# Fitting a nanobody to a bacterial phage-related protein

How do you bind a surface that is both greasy and charged? The target here, a phage-related protein from bacteria, offers leucines and a phenylalanine among arginines and an aspartate. A binder has to cover the hydrophobic side chains without stranding the charges beside them.

Target sequence: MRFLGDSLQCLREFPEDARHDAGYQLDKVQRGEQPDDFKPMVSVGKGVEELRVTDDSGAYRVIYVARRADAVYVLHAFQKKTQATPKKDIDTAKRRFAQLQRGGK

Starting nanobody: QVQLVESGGGLVQPGGSLRLSCAASGFSISDLQIGWYRQAPGKQRELVARFISDLLTYYADSVKGRFTISGDNAKNTVYLQMNSLKPEDTAVYYCNAKLLFPPVSVPDQDYWGQGTQVTVSS

Here is the predicted structure of the unmutated complex.
């Protein structure tokens, strides 16, 4: 599992229960399984998904690439404060996906 | 270069406990994804537990509640505490590591220890 930009730090800042659940679900993806609650993010790119985690303090999201041969790549992590994923968070994921597709040039 | 040295294996009676250690060098364990795998005779190697600092602790269903993975940054070591051991836990246990932040242009690589034998028998 690899983390782009500040995505690992963002995950570490999730409340304890949300952080542990996100970690558990991301490990399922790393083992080739699907998480319990996810959504395809075709607008960001092929093989991009959004992990959905909820606890008492709110709703949390992790955008990742599940289908690269070498690793699961975590593109972005954030707390969802509106019903729709904010454009800024989608644009962050798109930018990091594009960087990954260029092989880090 | 990541180098891994496992220790703490041995012979133990059913219901007993062992603590495996994986000492890492070359990188801090905070920059690594660490996993414990095991391989019993005639079986495929299986993931037992995985550790990324305070983010991820995963356990296989067969060991959940009995095994605990933890890290000591000062010693650059990851531990697998194995309690309530059963004969079916008998295997060679392997430490595995991957870098969390390699440049995308650097090939992703698994690093493996030599393995340590755990035998649970009467």
């Amino acid at each position: 599992m690899r983390f782009l930009g500040d995505s690992l730090q963002c995950l570490r800042e999730f409340p304890e229960d949300a952080r542990h659940d996100a970690g558990y679900q991301l490990d399922k993806v790393q083992r080739g399984e699907q998480p319990d609650d996810f959504k395809p993010m075709v607008s960001v790119g092929k093989g991009v998904e959004e992990l959905r985690v909820t606890d008492d303090s709110g709703a949390y999201r992790v955008i990742y690439v599940a289908r690269r041969a070498d690793a699961v790549y975590v593109l972005h992590a954030f707390q969802k404060k509106t019903q729709a994923t904010p454009k800024k968070d989608i644009d962050t994921a798109k930018r990091r996906f594009a960087q990954l597709q260029r092989g880090g040039k | 270069q990541v180098q891994l040295v496992e220790s703490g294996g041995g012979l133990v009676q059913p219901g007993g406990s062992l603590r495996l250690s994986c000492a890492a060098s070359g990188f801090s364990i905070s920059d690594l994804q660490i996993g414990w795998y095991r391989q019993a005779p005639g079986k495929q190697r299986e993931l037992v537990a995985r550790f990324i600092s305070d983010l991820l602790t995963y356990y296989a269903d067969s060991v959940k509640g009995r095994f605990t993975i933890s890290g000591d940054n000062a010693k650059n070591t990851v531990y697998l505490q194995m309690n309530s051991l059963k004969p079916e836990d008998t295997a060679v246990y392997y430490c595995n590591a991957k870098l969390l932040f390699p440049p995308v242009s650097v090939p992703d690589q698994d690093y493996w220890g030599q393995g340590t034998q755990v035998t649970v028998s009467s």

Numbering runs sequentially along each chain rather than following an antibody scheme. Every structure and outcome here is a computed prediction, unverified by experiment.

Each variant is compared with the template, meaning the best design so far. Swaps are always in the nanobody, whose binding loops are CDR1, CDR2 and CDR3.

## Y58R

Q: How does Y58R fare against the template?

A: It is predicted to fare worse. In CDR2, Y58 lies against the target's helical D27 and R31, whereas the arginine variant finds no reliable placement. Arginine could pair with D27, but repulsion from R31 may outweigh that.

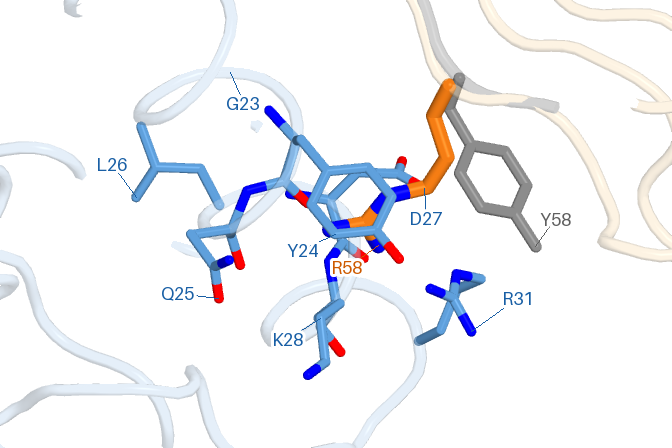
Y58R overlaid on the template's pose near target Y24, D27 and R31, with the old side chain gray, the new one orange and target residues blue. Only one of the repeated predictions is pictured each time, with dashes for its possible hydrogen bonds; the discussion ignores those that don't recur across predictions.

## Q109K

Q: Is Q109K a help, a hindrance or neither?

A: A predicted hindrance. Q109 in CDR3 has no lasting contact with the target, yet lysine leaves the binding arrangement uncertain. The contacts don't explain this.

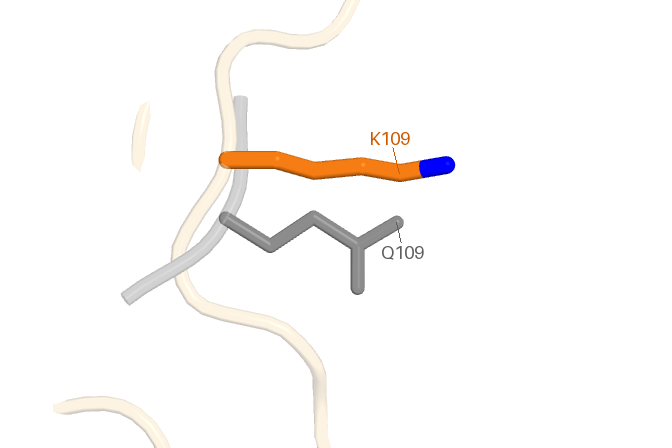
Q109K, with no target residue close enough to draw.

## D54I

Q: Does D54I do anything to binding?

A: Yes, it is expected to weaken it. D54 in CDR2 forms a salt bridge with target R12 and a backbone hydrogen bond to R19. With isoleucine the complex becomes doubtful, perhaps because a branched hydrocarbon suits these arginine surroundings poorly.

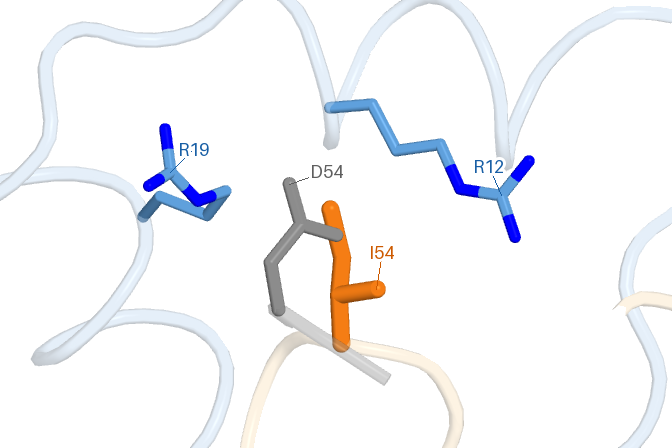
D54I beside target R12 and R19.

## D54L/L55F/F101Y

Q: How does D54L/L55F/F101Y compare with the template?

A: Worse in the model, with no dependable fit. The swaps remove D54's charge beside target R12, enlarge L55 where it meets target F3 and L11, and add a hydroxyl to CDR3's F101, which rests on target L8. Any of them could be responsible.

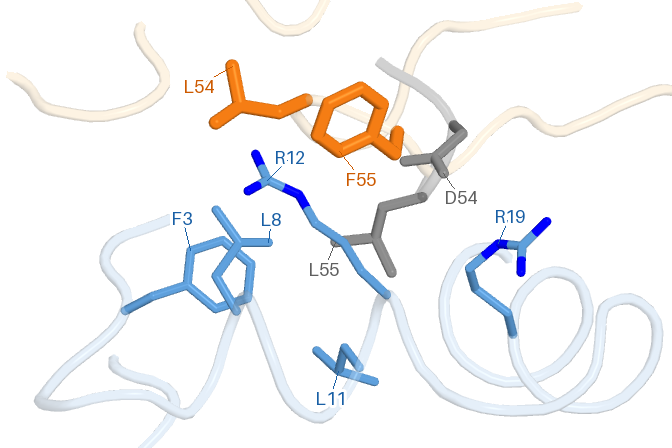
D54L and L55F near target F3, L8, L11, R12 and R19.

## L56Q

Q: What is the verdict on L56Q?

A: A hindrance, by prediction. L56 in CDR2 sits against the target helix at G23 and D27, and the glutamine variant has no convincing placement. Glycine leaves a bare patch of helix, which a nonpolar side chain probably covers better than an amide.

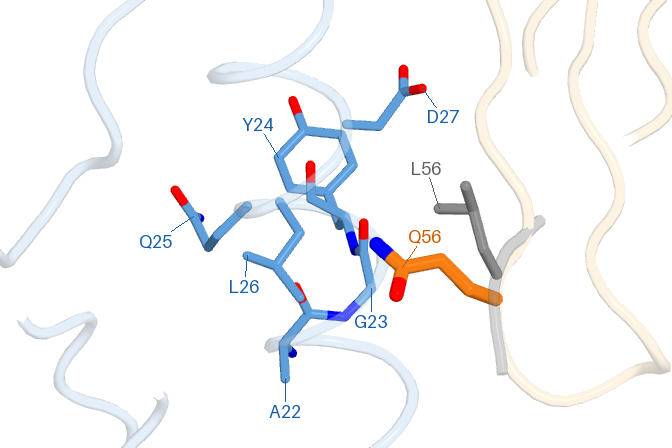
L56Q overlaid on the template's pose near target G23, Y24 and D27.

## L100W

Q: Does L100W affect binding?

A: Yes, predicted binding weakens. L100 in CDR3 nestles against F3 on a target strand, but with tryptophan the model cannot settle on a complex. The double ring may be too large for the space.

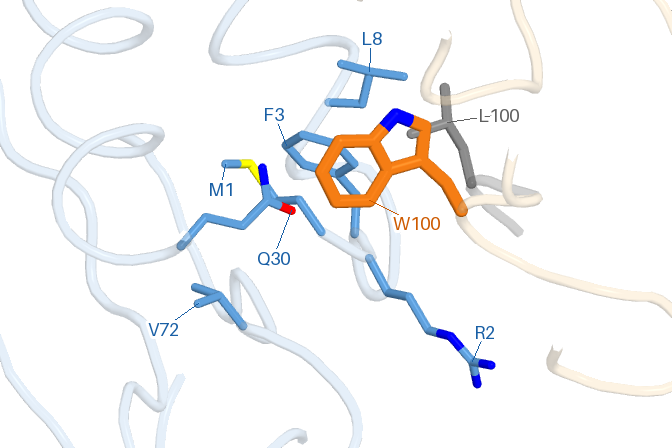
L100W overlaid on the template's pose near target M1, R2, F3 and L8.

## L100M

Q: How does L100M fare?

A: It is computed to fare worse, with an uncertain placement. Methionine is hydrophobic and close to leucine in size, so the contact with target F3 may depend on leucine's compact, branched shape.

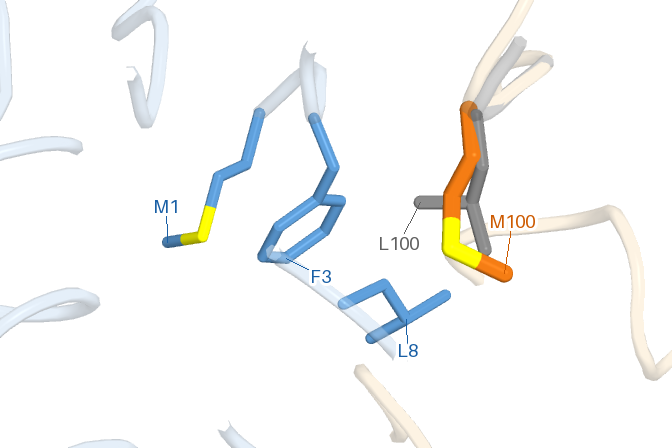
L100M overlaid on the template's pose near target M1, F3 and L8.

## D108Y

Q: Does D108Y help, hinder or do neither?

A: It hinders predicted binding. D108 in CDR3 lies against target R2 and forms a salt bridge with it, while the tyrosine variant lacks a trustworthy fit. The lost charge could matter in this template, as could the ring's bulk.

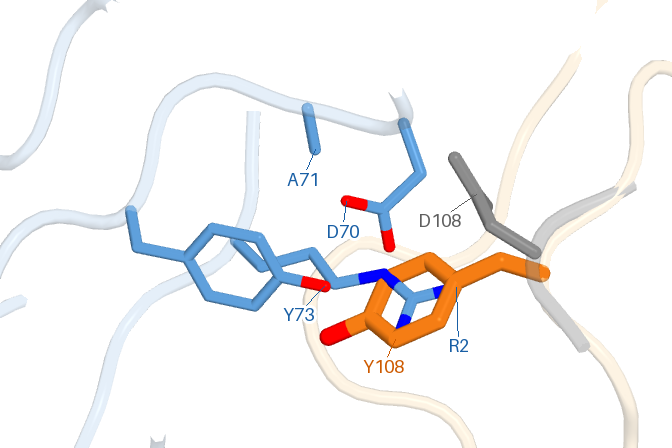
D108Y overlaid on the template's pose near target R2, D70, A71 and Y73.

## D54E/L100Y/F101Y

Q: Does D54E/L100Y/F101Y change binding at all?

A: Yes, modelled binding weakens and the arrangement is unresolved. Glutamate keeps the charge that faced target R12 but lengthens its reach. The tyrosines put hydroxyls where nonpolar side chains met target F3 and L8. Their separate effects are unknown.

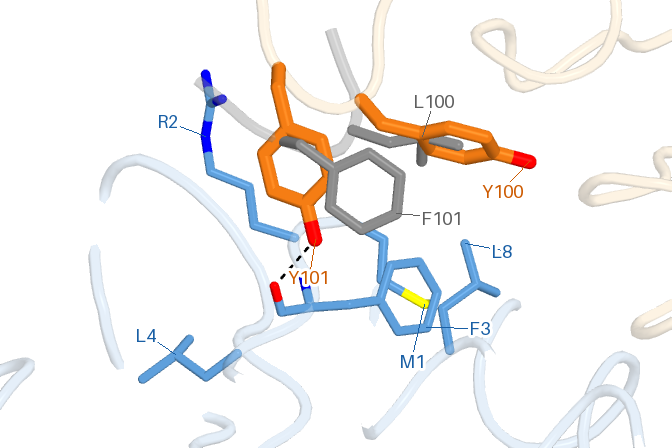
L100Y and F101Y near target R2, F3, L4 and L8.

## L100K

Q: How does L100K measure up to the template?

A: Worse, the model predicts, and no clear complex emerges. Lysine replaces leucine's hydrophobic contact with target F3 with a flexible, charged chain. That charge is probably costly to bury, especially with target R12 nearby.

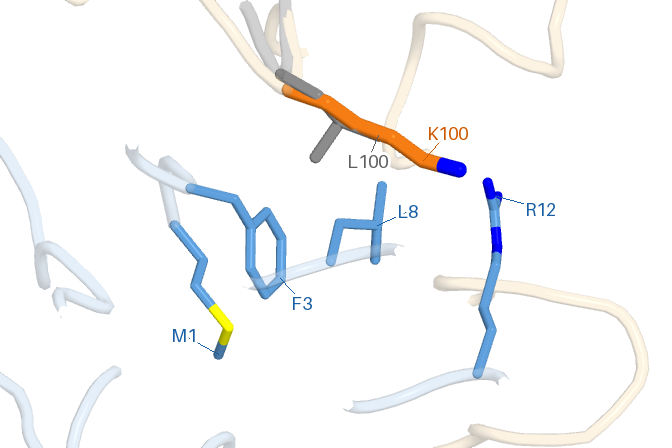
L100K overlaid on the template's pose near target M1, F3, L8 and R12.

## Q33N

Q: Is Q33N a help or a hindrance, or neither?

A: A computed hindrance. Q33 in CDR1 hydrogen-bonds to target Q30, and the asparagine variant cannot be placed reliably. The amide is the same but sits one carbon closer to the backbone, so it may fall short.

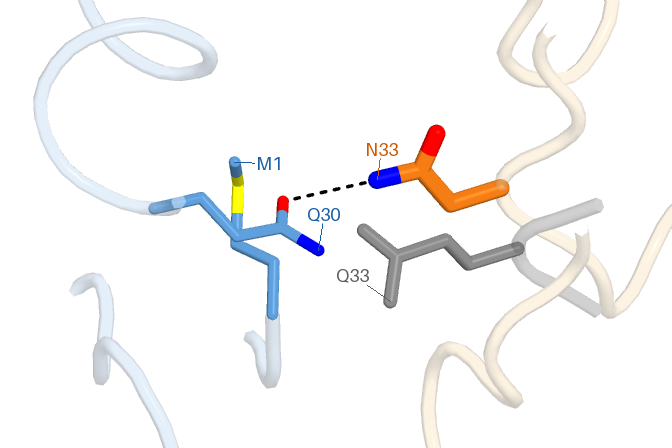
Q33N beside target M1 and Q30.

## Y58L

Q: Does Y58L do anything to binding?

A: Yes, it greatly strengthens predicted binding, and this variant becomes the template. Tyrosine met target D27 and R31, whereas leucine meets Y24 and D27.

The rest of CDR2 adjusts too. S53 gains a backbone hydrogen bond to target R12, L55 reaches target G23, and D54 trades its salt bridge with R12 for simple contact. The gain may reflect this reseating of the loop as much as leucine itself.

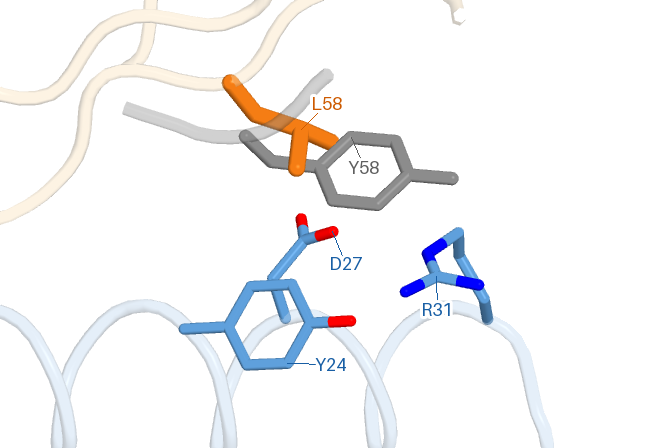
Y58L beside target Y24, D27 and R31.

## F101M

Q: How does F101M fare against the template?

A: Far better in the prediction, so it is carried forward alongside Y58L. In the Y58L design, F101 touches target F3 and L8, while methionine touches only L8. L55 gains contact with target R19, but D54 no longer rests on R12, nor S105 on target G103.

A flexible hydrophobic chain may fit against L8 more easily than a rigid ring, although the contacts alone don't account for so large a gain.

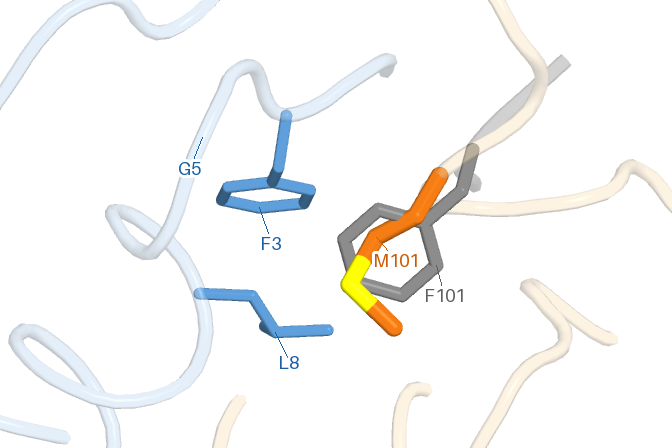
F101M near target F3, G5 and L8.

## L56F

Q: What is the verdict on L56F?

A: A predicted hindrance. Leucine now touches target D27, and phenylalanine adds G23. Elsewhere D54, M101 and D108 gain contact with target R12, F3 and R2 respectively, while I52 loses target M1. The larger ring may shift the nanobody into a poorer fit despite the added contacts.

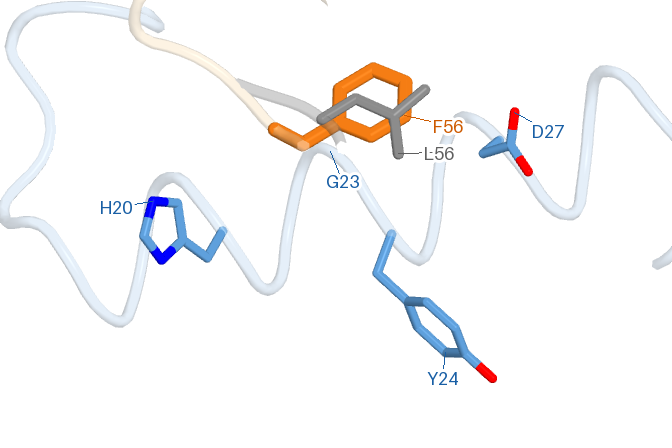
L56F near target H20, G23, Y24 and D27.

## S53N/L55A/L56I

Q: Does S53N/L55A/L56I affect binding?

A: Yes, predicted binding is much weaker, with no credible placement. In the template, S53 makes a backbone hydrogen bond to target R12, L55 covers target L11, R19 and G23, and L56 meets target D27. Shrinking L55 to alanine plausibly leaves a gap, but either neighboring swap could also be to blame.

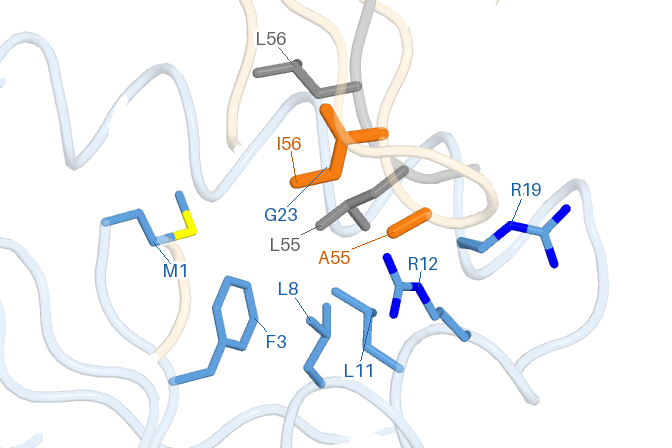
L55A and L56I near target F3, L11, R12, R19 and G23.

## S53A/L58Y/D108P

Q: How does S53A/L58Y/D108P compare with the template?

A: It is predicted to fare better and becomes the template, with M101 retained. A53 keeps the backbone hydrogen bond to target R12, which needs no serine hydroxyl. The restored Y58 exchanges target Y24 for R31 and keeps D27.

D108 only grazed target R2, D70 and A71 in the outgoing template, whereas proline sits against R2 and D70. Q33 also gains a hydrogen bond to the backbone of target M1. Proline may steady CDR3 and remove a negative charge near D70, but no swap can be credited alone. Leucine at 58 is evidently not required in this setting.

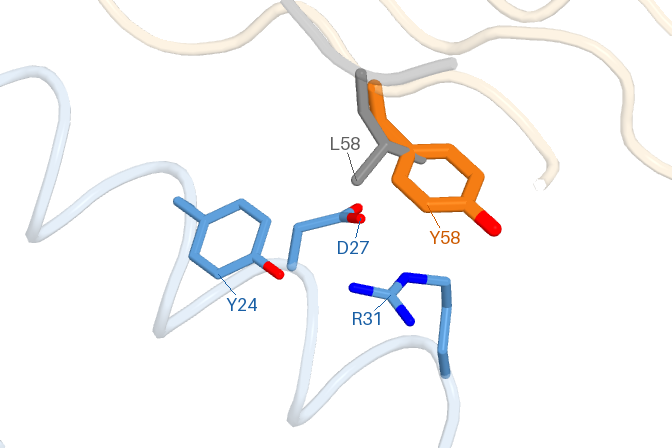
L58Y beside target Y24, D27 and R31.

## I52T

Q: Is I52T a help, a hindrance or neither?

A: A hindrance in the model. I52 in CDR2 rests on target M1, while threonine merely brushes R12. Q33's hydrogen bond to the M1 backbone also disappears. Isoleucine's larger nonpolar surface may hold the start of the target chain in place.

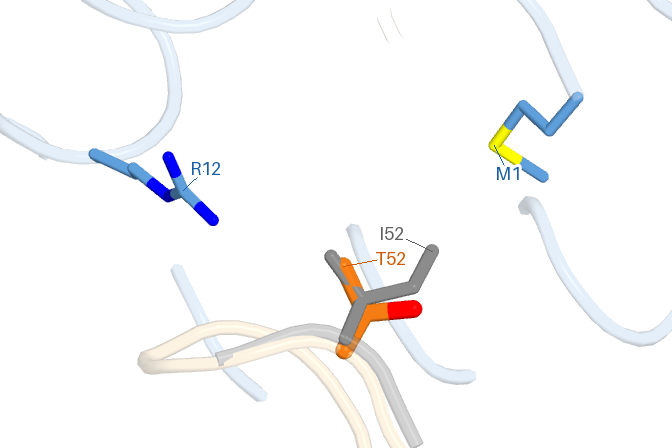
I52T near target M1 and R12.

## S30E

Q: Does S30E do anything to binding?

A: Not really: it is predicted to be about neutral, and the template keeps S30. Either residue at this CDR1 position makes a backbone hydrogen bond to target R12, and glutamate adds no salt bridge. V104 gains contact with target G103, to no clear benefit.

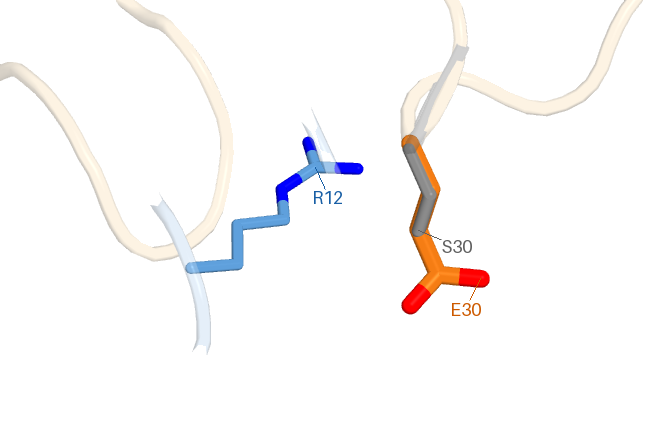
S30E beside target R12.

## L100Q/V104I/S105A

Q: How does L100Q/V104I/S105A fare?

A: Far worse, by prediction. Like leucine, Q100 touches target F3 and L8 and makes a backbone-to-backbone hydrogen bond with F3. V104 sat against target L4, but isoleucine only skims Q99 and G103. Position 105 stays marginal to G103, and L55 gains contact with F3.

A polar amide on a hydrophobic patch and the lost L4 contact are both plausible costs, though this variant cannot separate them.

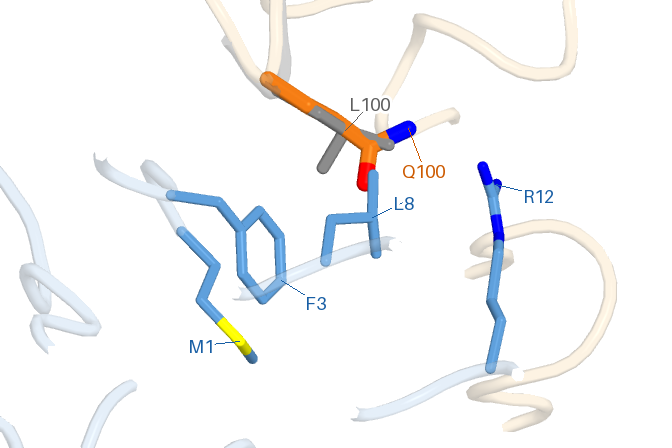
L100Q near target M1, F3, L8 and R12.

## The overall best design

The best design carries S53A/F101M/D108P relative to the start, with tyrosine back at 58. It is predicted to bind far better than the starting nanobody, and its modelled interface is confident.

Final sequence: QVQLVESGGGLVQPGGSLRLSCAASGFSISDLQIGWYRQAPGKQRELVARFIADLLTYYADSVKGRFTISGDNAKNTVYLQMNSLKPEDTAVYYCNAKLLMPPVSVPPQDYWGQGTQVTVSS

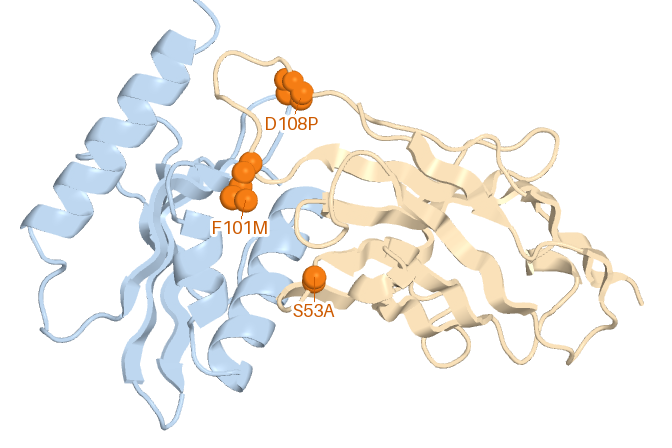
The final complex, with the target pale blue, the nanobody pale orange and side chains that differ from the start as orange spheres.

## What this target wants

The predictions favor well-fitted hydrophobic side chains in CDR3: leucine at 100 against target F3 and L8, and methionine at 101 against L8. V104 covers target L4, while P102 and P108 meet target R2. The backbone matters too, with L100 bonding to F3, and P103 and V106 to R2.

In CDR2, they favor isoleucine at 52 against target M1, and leucines at 55 and 56 along the target helices. Position 58 can take leucine or tyrosine, depending on the surrounding design. The preferred polar residues are Q33, reaching target Q30 and M1, and D54, whose backbone bonds to target R19. R50 pairs with target D27 but was never varied. Positions 30 and 53 hold target R12 through their backbones and appear more tolerant.

The model argues against replacing L100, putting an amide or a ring at 56, shortening Q33, or making 52 small and polar. It also disfavors arginine at 58, lysine at 109, isoleucine at 54 and tyrosine at 108. Around this target's arginines, the predictions favor close fit and backbone hydrogen bonds, and the best design does without the starting salt bridges to R2 and R12.